Reading a nanobody interface with a bleomycin resistance family protein

We start with a 112-residue nanobody that sits against several strands of its target, a bleomycin resistance family protein, and reaches a neighbouring helix. All structures and binding outcomes here are computed predictions, with no affinity experiment behind them.

Starting design: EVQLVESGGGLVQAGGSLRLSCVASGITISNNIMAWYRQPPGNERDWVATIYQGRPIYADSVKGRFTVSRDNAKNTLYLQMNSLEPEDTATYYCWDYNAKIWGQGTLVTVSS

Target: MTKLTGITTELMVDDMEKSIDFYREVLGFKIILSEPKSDPFFVILQNGKVDLMLYQRKQFAEEIPSFKKIPVGGSIALYIGVENITSFFDDIKSKVKIIQPLHKTGYGSVEFSCEDYNGYLLMFHEGN

The predicted pose of the binder on its target:
């Protein structure tokens, strides 16, 4: 039986600089790699145990030609665990497009959701 | 002691191929972000390729000609360089983003 050994999120972006600024300035991510250093098309961002790869459309589409015309912000949601979600929500709520405000779920978590700069859905959660 | 040691450089004619090796000791590189950089004579060090969790990414100038790979059993990073051009002449360096160490470099000279 084949055993999968991991998954790493790779998001296509249209504006790398603004995408980086959103994750760094609003969500507290750090850049751990940016290549090339000047005008990067590939970036790895990290906050705690969460890694994200951002890949510019031009280079991504050279690799996977069908991506040339696919809109960013597709039918995916990133379900992200966070500590102190109420404080986090209060810190960022005026800086983002909130999709679902802070609420308790029927299954015991507290959640909210927003879009990133590209329209990718970010769903933050913390258990009770 | 933690070290990265590059080898495989040399003189090659344009159109030729070389494979560079970067052997790591004192650390395990299998889960690290590893990269190749190069410094042409009289110029700044330029990024060539990065490998992260098996995902390779290449500078536009080498895409399609160079291949980065890693052999975890040998704790070694490779750079396969094909269709070499005189503009590829440089000292090639291995870089470990996690350990923040450089190798000492290996010289590649591509003659016309």

Numbering runs sequentially along each chain, without an antibody scheme. Target residues are always called such; all others belong to the binder.

CDR2 makes many of the contacts. Thr50 rests on target Leu33, while Tyr52 lies against target Ile44 and Met53 and hydrogen-bonds to target Asp51. Gln53 hydrogen-bonds to target Thr8. Arg55 forms salt bridges with target Glu10 and Glu63, and Ile57 nestles among target Phe41, Phe42 and Tyr55.

In CDR1, Ile33 meets target Ile32, and in CDR3, Tyr97 touches target Leu33 and hydrogen-bonds to target Glu35. From the framework, Tyr37 and Trp47 also reach that glutamate, and Lys63 pairs with target Glu62. This design is our first reference, meaning the best design so far, on which each trial is built.

Problem 1. True or false: p.Tyr52Ser/p.Arg55Tyr makes the nanobody a weaker binder?

Solution. True, it is predicted to be far weaker. The variant cannot be placed reliably on the target. Serine is probably too small to replace Tyr52's ring, and a neutral tyrosine cannot reproduce Arg55's salt bridges.

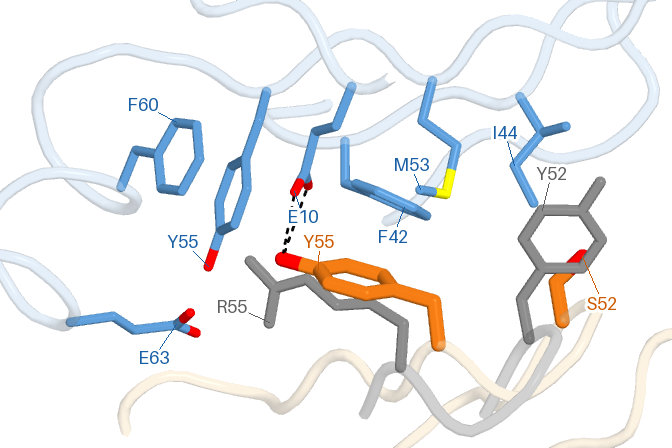
The p.Tyr52Ser/p.Arg55Tyr sites, with old side chains gray, new ones orange, and target residues including Glu10, Ile44 and Glu63 blue. Only one of the repeated predictions is pictured each time, with dashes for its possible hydrogen bonds; some don't hold up in repeat predictions, and the text doesn't count them.

Problem 2. Where does p.Thr50Tyr/p.Tyr52Arg/p.Tyr58Asn land relative to the reference?

Solution. Below it in predicted binding, and in a different orientation. Tyr50 keeps target Leu33 and adds a hydrogen bond to target Glu35. Arg52 trades the tyrosine's partners for target Glu10 and Phe42, and Asn58 loses a faint touch on target Phe41. The new contacts apparently do not repay the old.

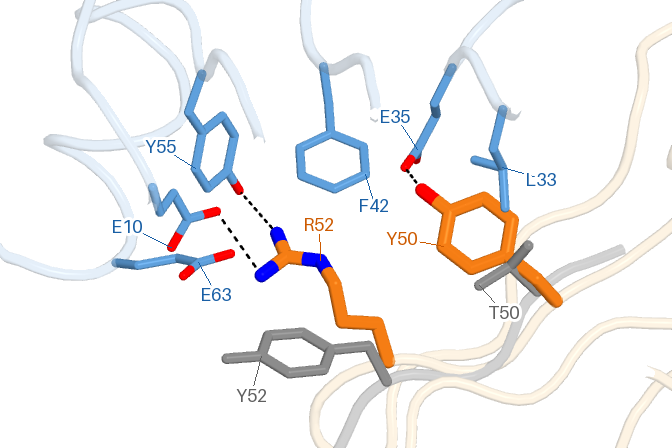
The p.Thr50Tyr/p.Tyr52Arg sites near target Glu10, Leu33 and Glu35, with the old binder superimposed on the new pose.

Problem 3. Does p.Tyr52Arg/p.Tyr97Met weaken the interaction?

Solution. Yes, the modelled interaction weakens greatly, and the binder shifts. Arg52 pairs with target Glu10, and Met97 settles against target Ile32 and Ile44. Both tyrosine hydrogen bonds, to target Asp51 and Glu35, disappear, which may outweigh the added salt bridge.

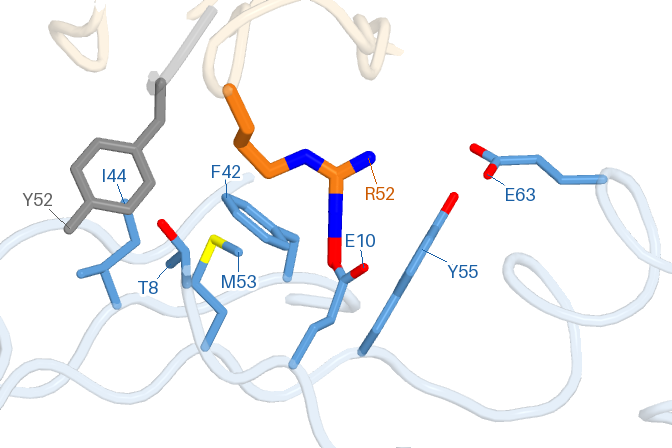
The p.Tyr52Arg site with target Glu10, Phe42 and Met53.

Problem 4. Is p.Arg55Pro/p.Tyr58Lys predicted to strengthen or weaken binding?

Solution. To weaken it severely, with no dependable binding geometry emerging. Tyr58 only grazes the target in the reference, so suspicion falls on the proline, which removes the charge facing two target glutamates and constrains the CDR2 backbone.

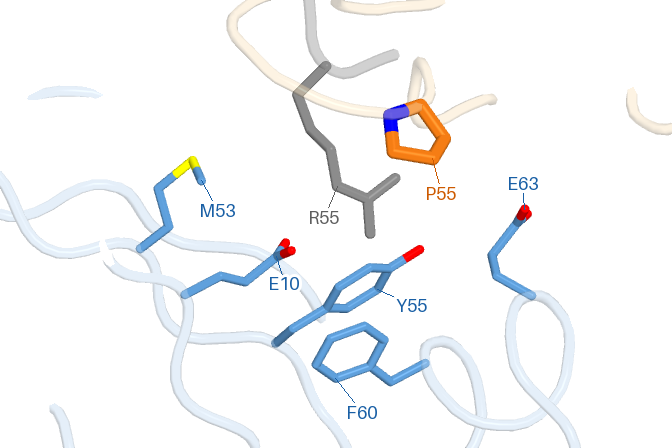
The p.Arg55Pro site with target Glu10, Tyr55 and Glu63.

Problem 5. In what direction, if any, does p.Tyr52Leu/p.Tyr97Arg move binding?

Solution. Sharply downward, by prediction. Leu52 touches target Phe42 in place of target Ile44 and Met53, and has no hydroxyl for target Asp51. Arg97 leaves the tyrosine's partners to bond with the backbone of target Ile32, while Ile57 loses target Phe41 and Tyr55. Hydrophobicity alone seems insufficient at position 52.

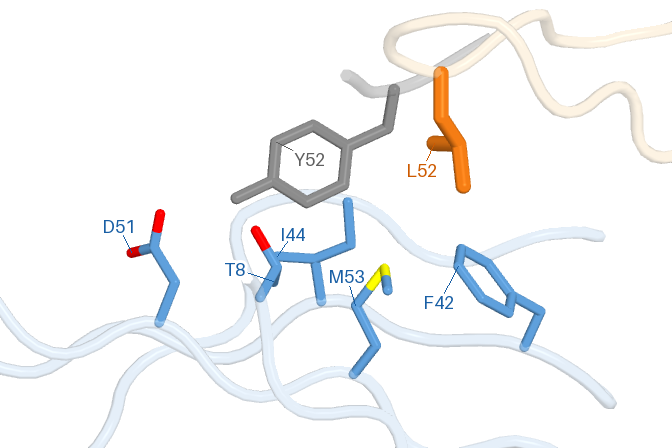
The p.Tyr52Leu site with target Phe42, Ile44 and Asp51.

Problem 6. Which verdict describes the binding consequence of p.Tyr52Ile/p.Tyr97Met?

Solution. Decline, predicted to be steep. There is no trustworthy complex to inspect, but both replacements lack the ring and hydroxyl that the tyrosines use, a plausible cause.

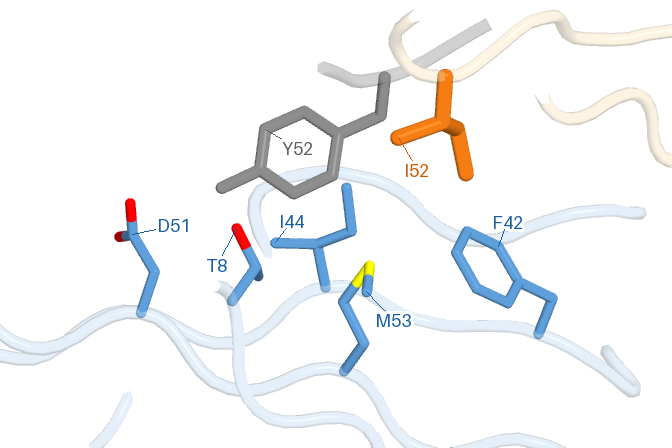
The p.Tyr52Ile site with target Ile44, Asp51 and Met53.

Problem 7. True or false: p.Asn32Asp/p.Gln53Lys makes the nanobody a weaker binder?

Solution. False, it is predicted to be stronger. Where glutamine hydrogen-bonds to target Thr8, Lys53 lies against that threonine and forms a salt bridge with target Asp51. Trp47 and Thr50 take over from Tyr37 in bonding to target Glu35. Position 32 makes no lasting contact either way, so the new charge pair is the likelier cause, though it is not tested alone. This variant becomes the reference.

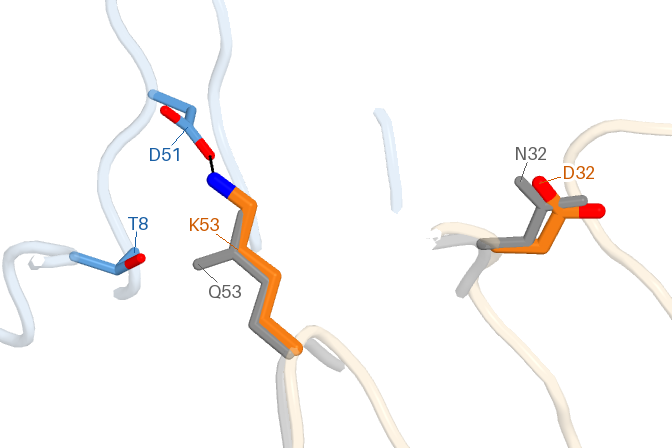
The p.Asn32Asp/p.Gln53Lys sites with target Thr8 and Asp51.

Problem 8. Where does p.Ile33Val/p.Tyr52Ile/p.Tyr97Glu land relative to the reference?

Solution. Far below it in computed binding. Ile52 reaches target Phe42 and Ile44 but gives up target Met53 and Asp51. Glu97 loses the bond to target Glu35 and merely brushes target Ile32, while position 33 stays marginal. Losing the tyrosine contacts again looks costly.

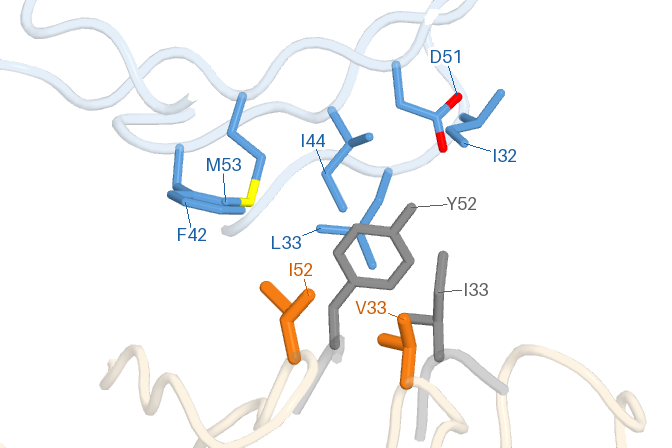
The p.Ile33Val/p.Tyr52Ile sites with target Leu33, Phe42 and Ile44.

Problem 9. Does p.Arg55Lys/p.Ile57Thr weaken the interaction?

Solution. Yes, drastically in the prediction, which finds no convincing placement. Lysine keeps the charge but lacks arginine's broad hydrogen-bonding group, and threonine brings a hydroxyl to a position facing aromatic rings. Either could be responsible.

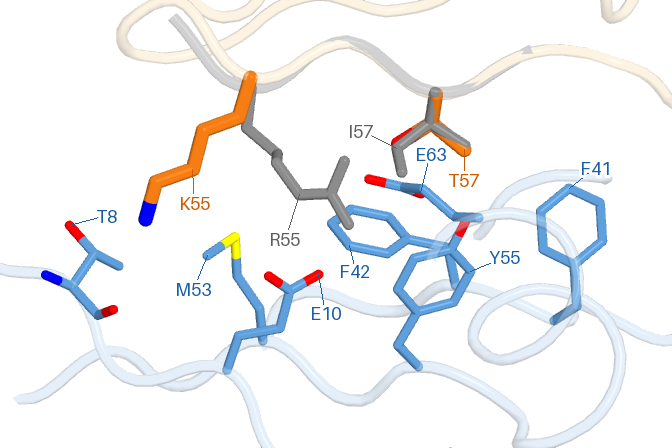
The p.Arg55Lys/p.Ile57Thr variant overlaid on the earlier pose, near target Glu10, Phe42 and Glu63.

Problem 10. Is p.Arg55Ser/p.Ile57Leu predicted to strengthen or weaken binding?

Solution. To weaken it. The nanobody sits differently, with Ser55 skimming target Lys37 and Leu57 on target Ile32 and Leu33, away from the aromatic patch. Arg55's salt bridges may therefore help set the orientation.

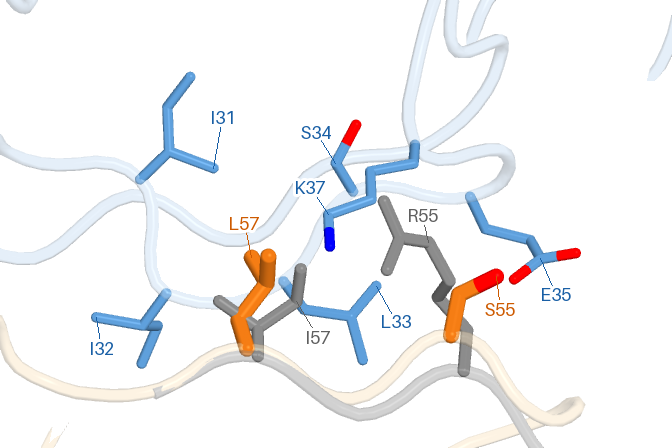
The p.Arg55Ser/p.Ile57Leu sites near target Ile32, Leu33 and Lys37, with the old binder superimposed on the new pose.

Problem 11. In what direction, if any, does p.Tyr97Lys/p.Lys100Asp move binding?

Solution. Upward, by prediction. Lys97 gives up the bond to target Glu35, but lies along target Ile32 and Leu33 and hydrogen-bonds to the former's backbone. Lysine's long, polar-tipped chain plausibly suits this spot. The binder's Ile33 also gains packing against target Leu33. Position 100 has no stable contact before or after, though its charge reversal could contribute. Both mutations enter the reference.

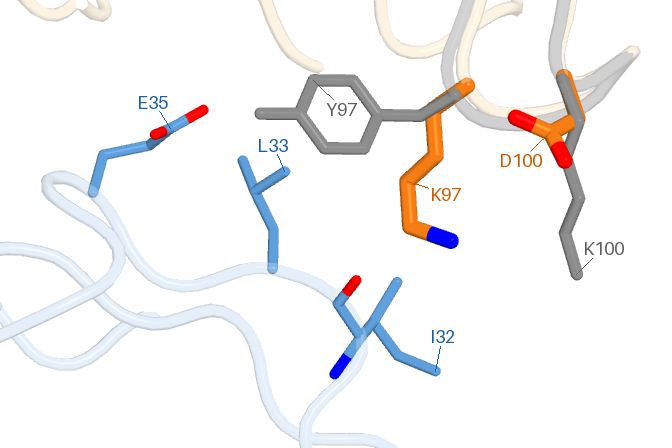
The p.Tyr97Lys/p.Lys100Asp sites with target Ile32, Leu33 and Glu35.

Problem 12. Which verdict describes the binding consequence of p.Thr50Asn/p.Ile57Trp?

Solution. Decline, and a large one as computed. Asn50 retains target Leu33 but loses the hydrogen bond to target Glu35, as does Trp47. Trp57 exchanges target Phe41 for target Met53. Its bulk may disturb the fit, although the two mutations cannot be separated.

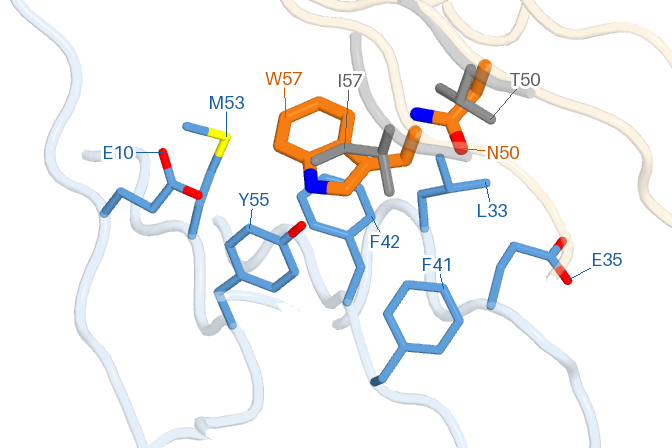
The p.Thr50Asn/p.Ile57Trp sites with target Glu35, Phe41 and Met53.

Problem 13. True or false: p.Arg55Lys/p.Ile57Thr, made on the present reference, gives a weaker binder?

Solution. True, it is predicted to be weaker, and this time there are contacts to read. Lys55 keeps both salt bridges but loses arginine's packing against target Met53. Thr57 lets go of target Phe41, and Trp47 and Thr50 lose their bonds to target Glu35. Preserving charge appears insufficient when the surrounding fit loosens.

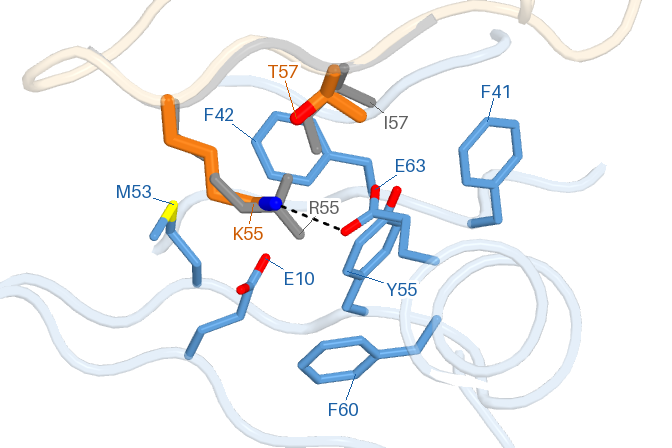
The p.Arg55Lys/p.Ile57Thr sites with target Glu10, Phe41, Met53 and Glu63.

Problem 14. Where does p.Ile33Leu/p.Pro56Leu/p.Lys97Asp land relative to the reference?

Solution. Above it in predicted binding. The binder's new Leu33 keeps target Leu33 and adds target Ile44, extending the hydrophobic contact, and Arg55 now also packs against target Glu10. Position 56 stays off the target, though removing proline might relax the loop. Yet Asp97 loses all of lysine's contacts, and Trp47 and Thr50 no longer bond to target Glu35, so contacts explain the gain only partly. All three mutations carry forward.

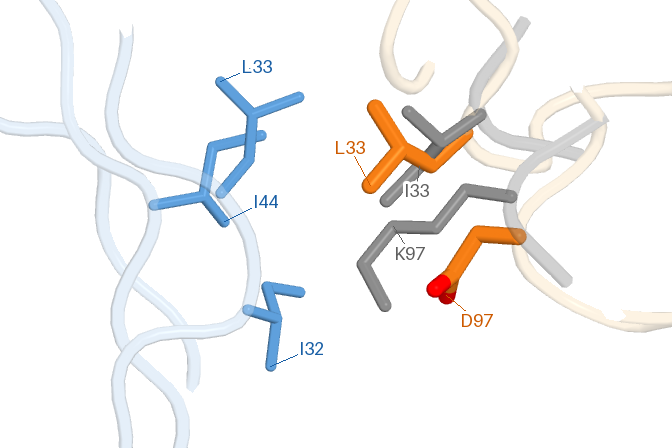
The p.Ile33Leu/p.Lys97Asp sites with target Ile32, Leu33 and Ile44.

Problem 15. Does p.Arg55Ser/p.Ile57Met/p.Tyr58His weaken the interaction?

Solution. Yes, the expected loss is large, and the binder's position becomes uncertain. Serine cannot form salt bridges with target Glu10 and Glu63, and flexible methionine may fit the aromatic patch less well than isoleucine. The part played by the peripheral His58 is unknown.

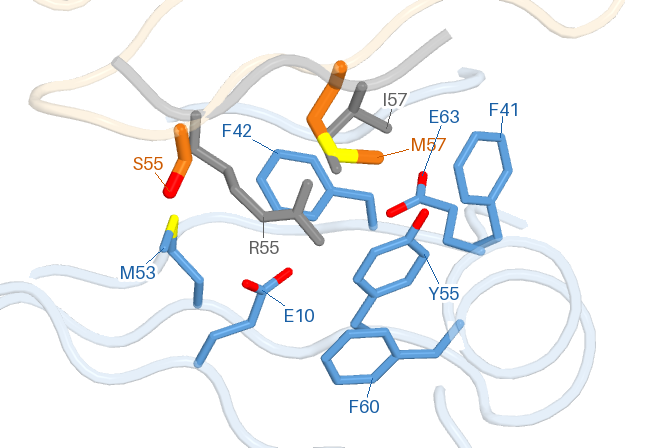
The p.Arg55Ser/p.Ile57Met sites with target Glu10, Phe42 and Glu63.

Problem 16. Is p.Leu33Tyr/p.Tyr52Met/p.Arg55Ser predicted to strengthen or weaken binding?

Solution. To weaken it greatly, leaving no reliable arrangement. Two side chains that cover target Ile44 change together, while the groups behind Tyr52's hydrogen bond and Arg55's salt bridges are removed. That probably dismantles too much of the interface.

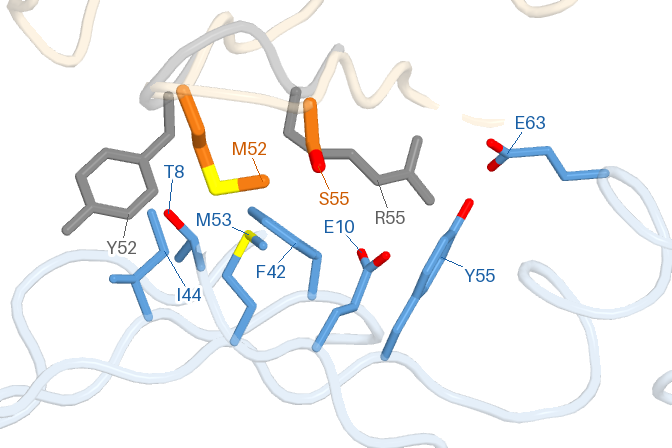
The p.Tyr52Met/p.Arg55Ser sites, with the variant overlaid on the earlier pose, near target Glu10, Ile44 and Met53.

Problem 17. In what direction, if any, does p.Ile57Ala/p.Tyr58Arg/p.Ala59Lys move binding?

Solution. Downward, as modelled. Ala57 retains only target Phe42, suggesting that a methyl group underfills the patch, even though Arg55 now leans on target Phe42 and Tyr55. Arg58 still grazes target Phe41, while Lys59 loses alanine's light touch there.

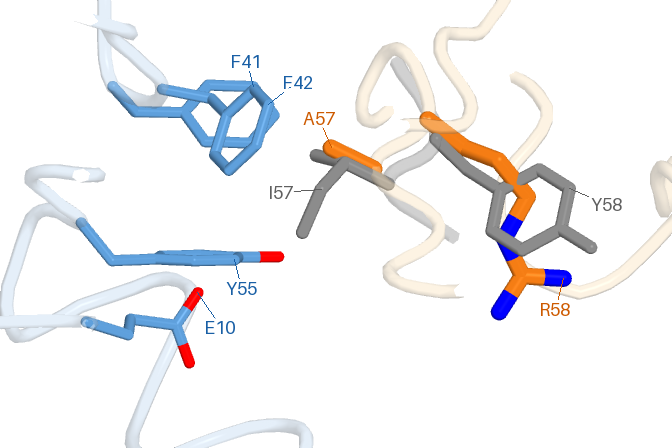
The p.Ile57Ala/p.Tyr58Arg sites with target Phe41, Phe42 and Tyr55.

Problem 18. Which verdict describes the binding consequence of p.Tyr58Ile/p.Ala59Pro?

Solution. Decline, predicted to be severe. Both positions only brush target Phe41 before and after, so their own contacts explain little. Further along, Asp60 loses a hydrogen bond to target Gln59, and Lys63 its salt bridge with target Glu62. Proline may distort the segment that presents them to the helix.

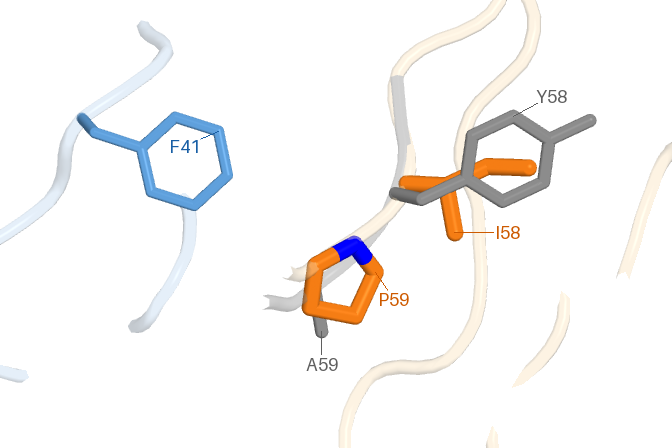
The p.Tyr58Ile/p.Ala59Pro sites with target Phe41.

The best design overall comes from trial 14 and is predicted to bind far better than the start, with a confidently modelled interface. It carries p.Asn32Asp/p.Ile33Leu/p.Gln53Lys/p.Pro56Leu/p.Tyr97Asp/p.Lys100Asp.

Final design: EVQLVESGGGLVQAGGSLRLSCVASGITISNDLMAWYRQPPGNERDWVATIYKGRLIYADSVKGRFTVSRDNAKNTLYLQMNSLEPEDTATYYCWDDNADIWGQGTLVTVSS

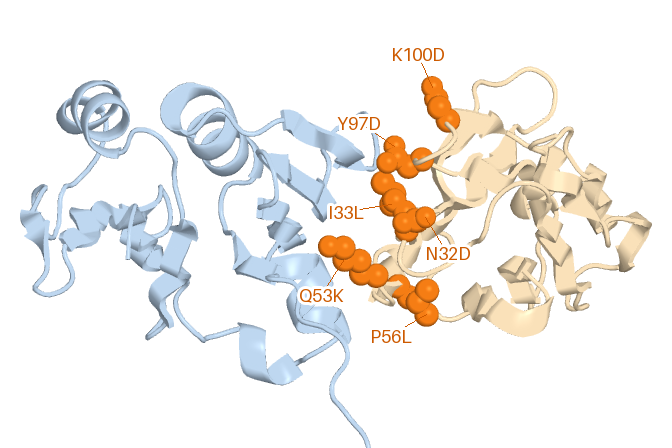
The whole final complex, with the target pale blue, the binder pale orange, and side chains that differ from the start as orange spheres.

So what does this target want? Every trial changes several residues, so preferences at single positions are inferences. The predictions favor an interface carried by CDR2: tyrosine at 52, with a ring for target Ile44 and Met53 and a hydroxyl for target Asp51; lysine at 53 for that same aspartate; arginine at 55 for target Glu10 and Glu63; and isoleucine at 57, sized for the aromatic patch.

Around that core they favor leucine at 33 and threonine at 50 against target Leu33, with Tyr37 and Trp47 retained at target Glu35 and Lys63 paired with target Glu62. Position 97 appears more forgiving, since lysine and aspartate both occur in improved designs. The predictions argue against replacing Tyr52 or Arg55, even with similar residues, against making position 57 smaller, bulkier or more polar, and against disturbing positions 58 and 59, especially with a proline at 59.